Designing a minibinder for a single-stranded DNA-binding protein

The target surface covered here consists of a helix and its following loop, a neighbouring strand, and another helix near the end of the chain. It belongs to the single-stranded DNA-binding protein of Candidatus Pseudoruminococcus.

Target sequence: MLNKVMLQGRLTDYPELKHTKSNKAVVDFFLAVEENRAVNGERNSNFFRCEAWGSTAEFICKYFEKGQQIIVDGRLSSNTYTDKDNVKRTNIFIVVEGVNFCGAKSSEAQQKEFENSFDTDMDVIS

Starting minibinder, 77 residues: GPETLEERIQREFYELLEENEGENFQNVALAFEEEKLRKYPGVSEEELDEIFERIIRRYIRLGLEEAKEAYRRRYLQ

Predicted starting complex, target first:
């Protein structure tokens, strides 16, 4: 059955790798996804709970940091439980299946940062 | 001047990305990392890990074509 999600957002915190009792790698994190349309001059962010396992969890924790942009693809999942007050609750989250990056042309700032890192290598020119 | 170890590894990573155009970046990067000790014998695992991390982070920031273009611009100047 088709169930596919693709989101671009920023990590709201440092991803922390954890291991289950059966020693499976896992990470839980939130993505802040800015809405494309401004309302009253401000853009709202939506926050999506994400979960990754195994090598995907290890990859995210190794290469991505708080505030860094990331593209995830995966599937929606849910967990339904009854809380201590006997209220049925449903958590909806994304199970990440793959990680990508913004492959569109980078901003001129990103390009200039790359070029500046080479130029500030303390060459003989300076 | 001669190609450094990091420059060689970066070139080979970019070639791998081109050979696997359309594949998920995570899968390509992880496959590249799994081969590191086999492909670069005689380099410590710690040094390889540092080099691979820099290369992959650079690619994430800039993208393949922009990183190659910036390299060509520096080389030609």

All structures and shifts in binding described here are predictions, not measurements. Each round alters the current lead, the best design so far, and every changed residue belongs to the binder.

What does Arg58→Asp do in the binder's third helix? The starting design has no reliable placement on the target, so Arg58 has no known partner. Predicted binding stays about the same. Reversing the charge leaves the placement uncertain, and the change is dropped.

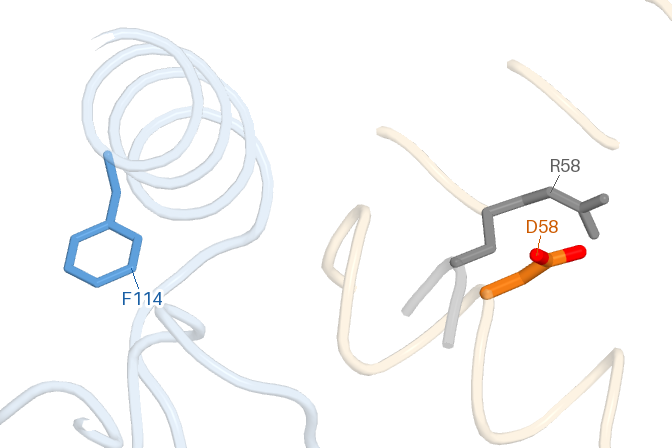
Arg58→Asp, with the old side chain in gray, the new one in orange and target Phe114 in blue. Here and below, any dashes link polar atoms that lie close in one sampled model; the discussion ignores those that don't recur across predictions.

How does Pro41→Ser fare, in a loop with no assignable contacts? The predicted effect is neutral. Serine allows more backbone freedom, but the binder remains unsettled and proline stays.

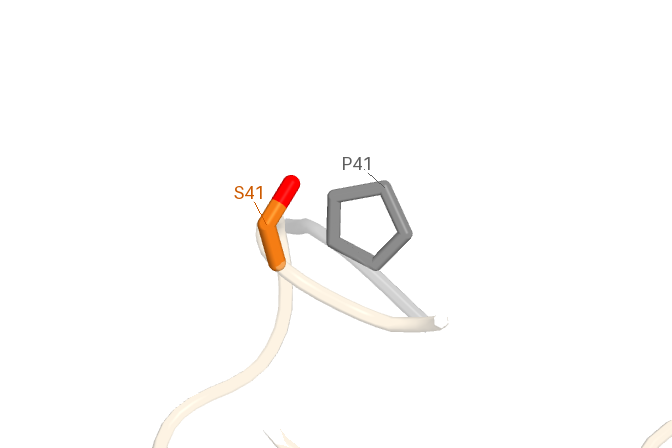
Pro41→Ser, with the old binder laid onto the new pose and no target residue close enough to draw.

What happens with Phe25→Tyr, Ile56→Phe and Glu66→Asn together? The old residues sit in the second, third and fourth helices, their partners undefined. The modelled interaction gets weaker, and the set is discarded. Neither design docks convincingly, so contacts cannot explain why.

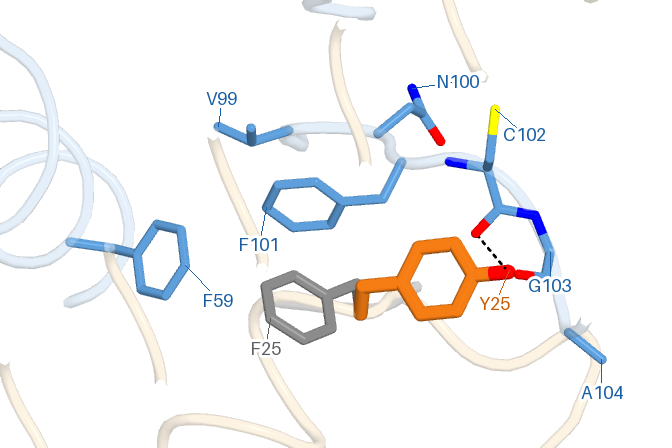
Phe25→Tyr near target Phe59, Val99, Asn100 and Phe101.

What about Arg57→Gln and Ile60→Val in the third helix, with Ala67→Ile in the fourth? Again, the original contacts are unknown. This round brings a predicted loss. The variant has no dependable pose to suggest a cause, and the starting design remains the current lead.

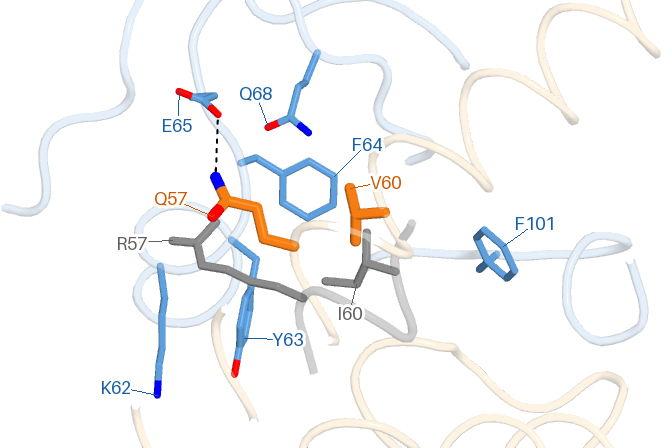
Ile60→Val and Arg57→Gln near target Lys62, Tyr63, Phe64, Glu65 and Phe101.

Does Pro2→Glu matter? Pro2 lies in the opening loop, with no established partner. Expected affinity is essentially unchanged. The binder's position stays unresolved, and the change is not kept.

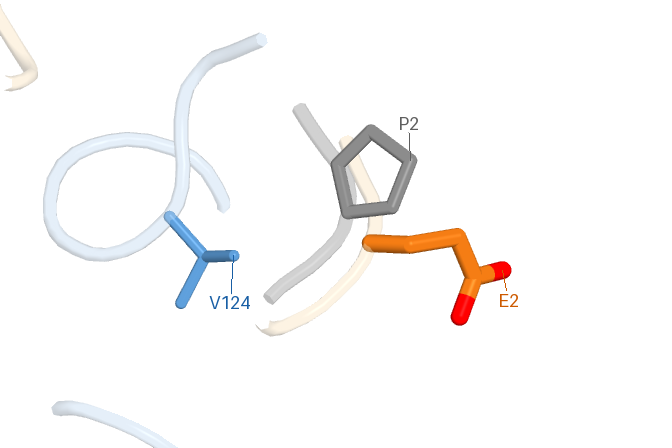
Pro2→Glu near target Val124, with the old binder laid onto the new pose.

What comes of Glu53→Arg, Leu64→Pro and Lys68→Phe? These lie in the third helix, the following loop and the fourth helix, without defined contacts. The predicted gain is large, making this the current lead. The binder now has a credible pose: Pro64 rests against target Phe101, Arg53 grazes target Lys62 and Tyr63, and Phe68 makes no lasting contact. Proline may shape the loop while offering a nonpolar surface, but no single change can be credited.

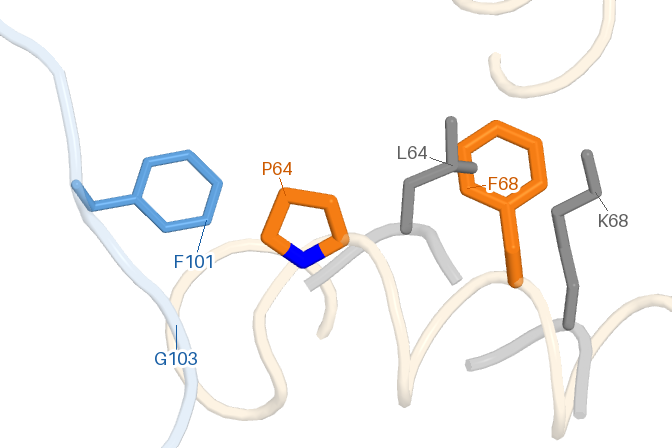
Leu64→Pro and Lys68→Phe, with target Phe101 and Gly103.

How do Ala29→Val and Pro64→Gly compare with that design? Ala29, in the second helix, lies against target Phe59, and Pro64 against target Phe101. The pair is predicted to improve binding and is carried forward. Val29 reaches both Phe59 and Tyr63 of the target, while Gly64 only brushes Phe101. The binder shifts, its Asn24 hydrogen bonding to the backbone of target Val99 and its Phe25 backbone to target Asn100, though its Arg57 stops packing against target Glu65. Valine may fill the aromatic patch better, and glycine may permit the shift.

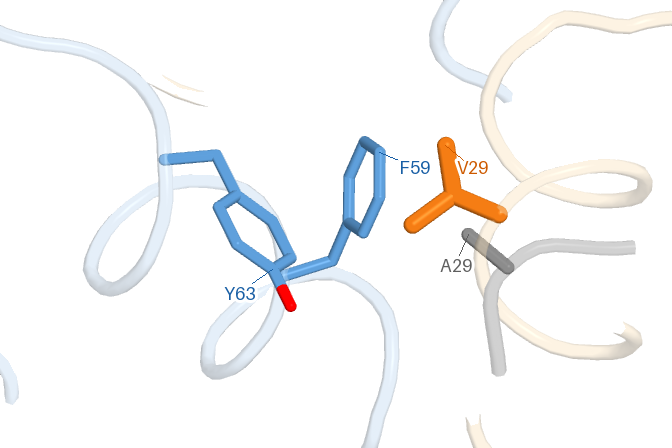
Ala29→Val beside target Phe59 and Tyr63.

What does Phe25→Leu do? Besides its backbone bond, Phe25 nestles against target Phe59, Asn100 and Phe101. The modelled interaction gets much weaker, so phenylalanine stays. Leucine touches the same residues, but the pose moves, the backbone bond disappears and binder Leu30 leaves target Phe59. A broad, flat ring probably seats this helix in a way that branched leucine cannot.

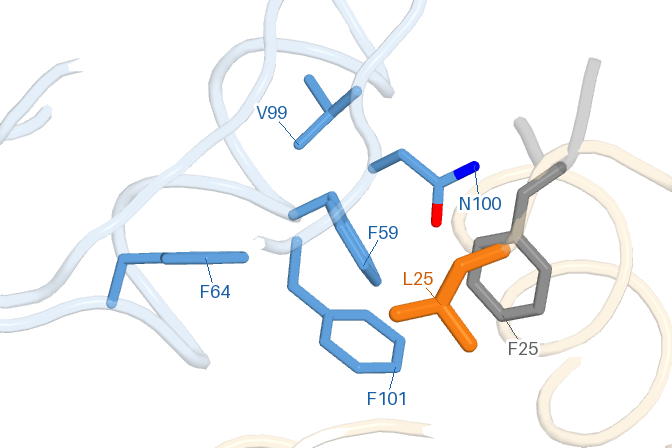
Phe25→Leu among target Phe59, Phe64, Val99, Asn100 and Phe101.

What follows from Glu33→Gln, Phe52→Tyr and Arg57→Val? Glu33, in the second helix, forms a salt bridge with target Lys62 and a hydrogen bond with target Tyr63, which Phe52 skims from the third helix. Arg57 bonds to the Lys62 backbone, lies against Tyr63 and pairs with target Glu65. The predicted effect is strongly negative, and the set is rejected. No trustworthy pose remains. Removing the charge pairs is a plausible cause, though Tyr52 may contribute.

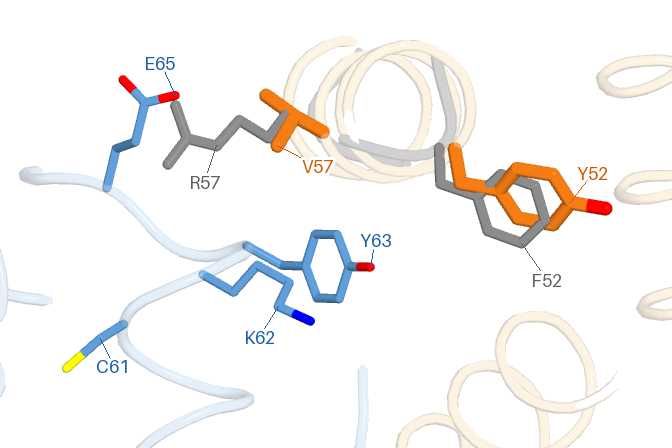
Arg57→Val and Phe52→Tyr near target Lys62, Tyr63 and Glu65, with the variant laid onto the earlier pose.

How does the design respond to Gln26→Ala and Glu66→Gly? Gln26, in the second helix, touches target Phe59 and hydrogen bonds to target Thr56 and the Val99 backbone. Glu66 bonds to target Ser106. The pair is expected to reduce affinity sharply and is set aside. Ala26 keeps only Phe59, and Gly66 hardly reaches Ser106. The binder moves, gaining contacts with target Gln110, Ser117 and Phe118 but losing its bonds to Val99 and Asn100, which suggests that this strand matters more.

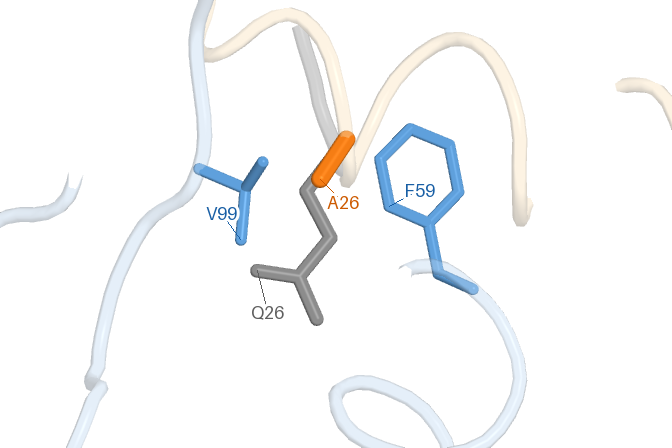
Gln26→Ala beside target Phe59 and Val99, with the old binder laid onto the new pose.

And Glu66→Gln alone, at the residue bonded to target Ser106? Modelled binding holds level, and the current lead stands. Glutamine still touches Ser106 but bonds to the backbone of target Ala104, while binder Tyr71 meets target Phe118. The negative charge appears dispensable here.

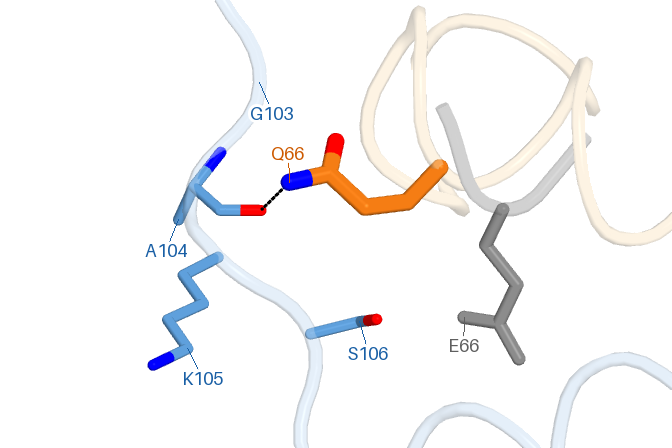
Glu66→Gln near target Ala104 and Ser106, with the old binder laid onto the new pose.

What does Gln26→Glu do where glutamine meets target Thr56, Phe59 and Val99? There is no clear predicted gain or loss, so glutamine stays. Glutamate preserves the hydrogen bonds and also rests against Thr56. Length and the ability to hydrogen bond seem to count for more than charge.

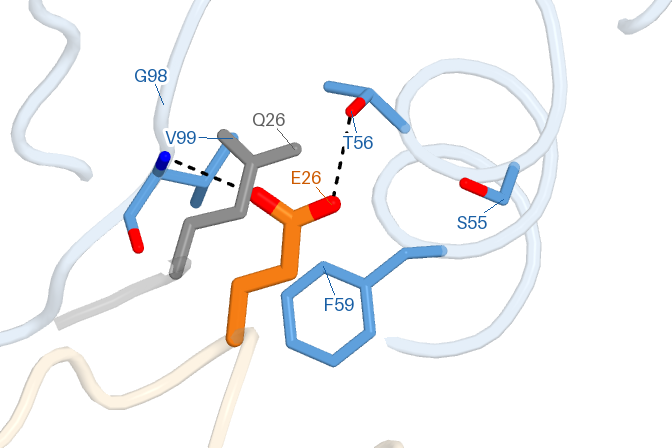
Gln26→Glu beside target Thr56, Phe59 and Val99.

What is the effect of Leu16→Phe? Leu16 sits in the first helix, without consistent target contact. The modelled interaction gets stronger, and this becomes the current lead. Phe16 also stays off the target, but the pose adjusts so that binder Asp49 forms a salt bridge with target Lys62 and binder Arg53 settles against that lysine. The effect is presumably indirect, perhaps through packing within the binder.

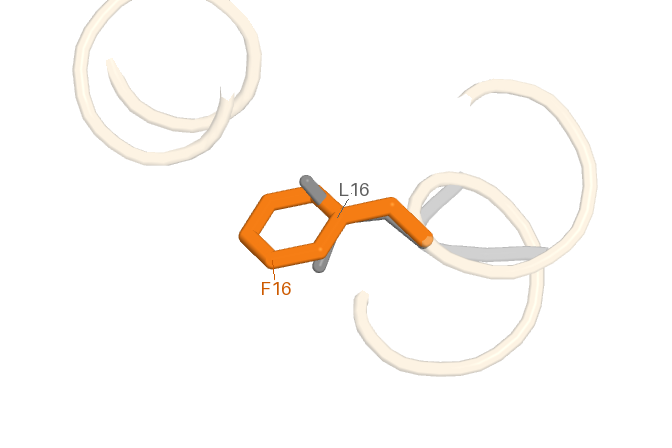
Leu16→Phe, with the old binder laid onto the new pose and no target residue within drawing range.

Where do Arg53→Met, Leu62→Ala and Glu66→Asp take the design? Arg53 leans on target Lys62, while Leu62, in the third helix, rests on target Phe114, which Glu66 now only grazes. The combination is predicted to impair binding and is dropped. In a shifted pose, Met53 still meets Lys62, Ala62 loses contact and Asp66 brushes target Ala104. Uncovering Phe114 may be the cost, though the changes are not separated.

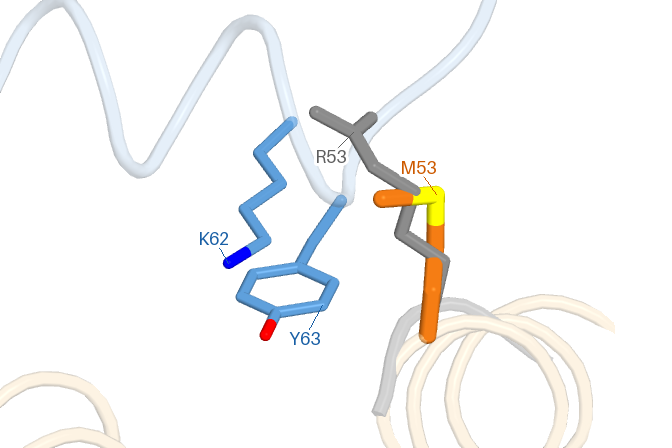
Arg53→Met beside target Lys62 and Tyr63.

What about Asn24→Asp, Glu66→Lys and Arg73→Leu? Loop residue Asn24 bonds to the backbone of target Val99, Glu66 skims target Phe114, and Arg73 in the fourth helix has no regular partner. The predicted effect is negative, and none is kept. Lys66 reaches target Ser106, but Asp24 and Leu73 hold no contact, and binder Phe25 and Gln26 lose their bonds to the target strand. Aspartate lacks asparagine's side-chain hydrogen bond donor, which could loosen that network.

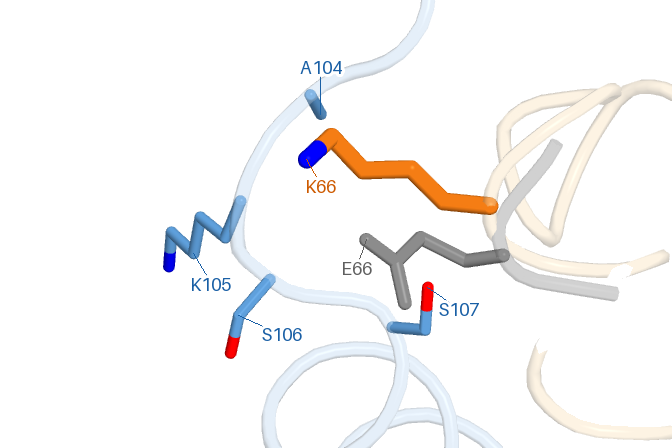
Glu66→Lys near target Ala104, Lys105 and Ser106, with the old binder laid onto the new pose.

Does Glu45→Asp make a difference? Glu45, in the third helix, has no persistent contact with the target. The result is a predicted loss, so glutamate stays. Asp45 makes no stable contact either, and binder Glu66 gains hydrogen bonds to target Ser106. The contacts do not explain this outcome.

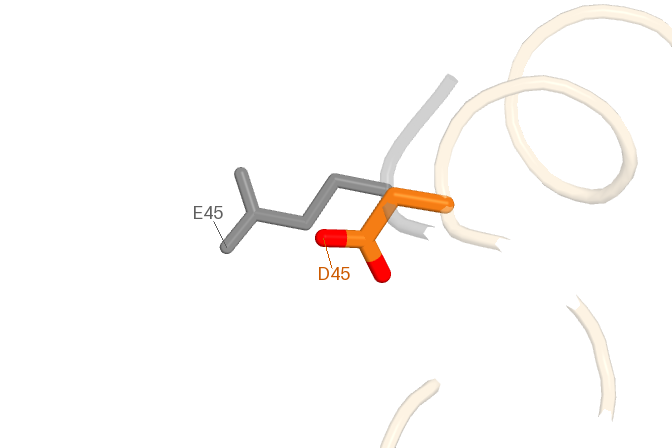
Glu45→Asp, with no target residue near enough to show.

How do Asn24→Asp, Arg53→Ser and Arg57→Met fare? Asn24 bonds to target Val99, Arg53 lies along target Lys62, and Arg57 engages the Lys62 backbone and target Tyr63. They are expected to reduce affinity greatly and are not adopted. As the binder shifts, Asp24 loses contact, Ser53 only grazes Lys62 and Tyr63, and Met57 keeps Tyr63 without the backbone bond. Binder Phe25 and Gln26 also lose some of their hold on the strand. Disturbing strand and helix contacts together may account for the size of the loss.

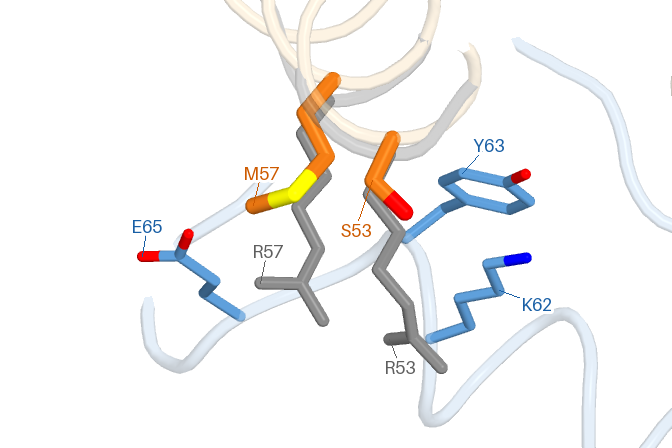
Arg57→Met and Arg53→Ser near target Lys62, Tyr63 and Glu65, with the old binder laid onto the new pose.

The best design overall carries Leu16→Phe, Ala29→Val, Glu53→Arg, Leu64→Gly (by way of proline) and Lys68→Phe. It shows a large predicted gain over the start and has a confidently modelled interface.

Its sequence: GPETLEERIQREFYEFLEENEGENFQNVVLAFEEEKLRKYPGVSEEELDEIFRRIIRRYIRLGGEEAFEAYRRRYLQ

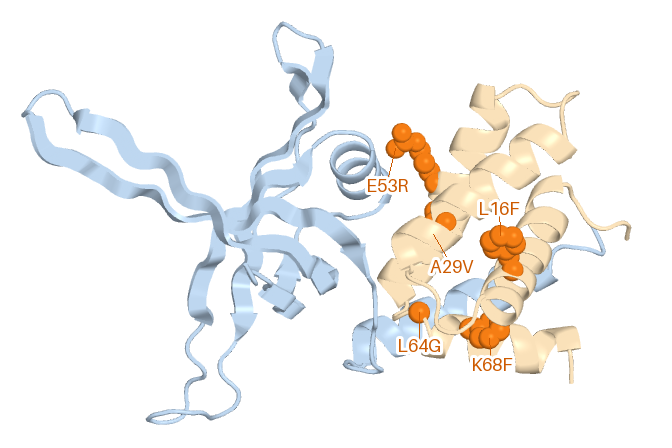
The whole final complex, with the target in pale blue, the binder in pale orange and side chains that differ from the start as orange spheres.

The predictions favor nonpolar cover for target Phe59, Tyr63, Phe64 and Phe101, supplied by binder Phe25, Val29, Ile56, Tyr59 and Ile60, with phenylalanine strongly preferred to leucine at position 25. Binder Leu62, Ala70 and Arg74 extend the cover to target Phe114 and Phe118. Around this core, the models favor polar partners: binder Asn24 and a glutamine or glutamate at 26 for the target strand at Val99, acidic Glu33 and Asp49 for the charge of target Lys62, and Arg57 for its backbone. Away from the interface, they prefer phenylalanine at binder position 16 and glutamate at 45.

They argue against aspartate at binder position 24, shortening 26 or 62 to alanine, and removing the charges at 33, 53 and 57, although each of these warnings rests on changes made in combination.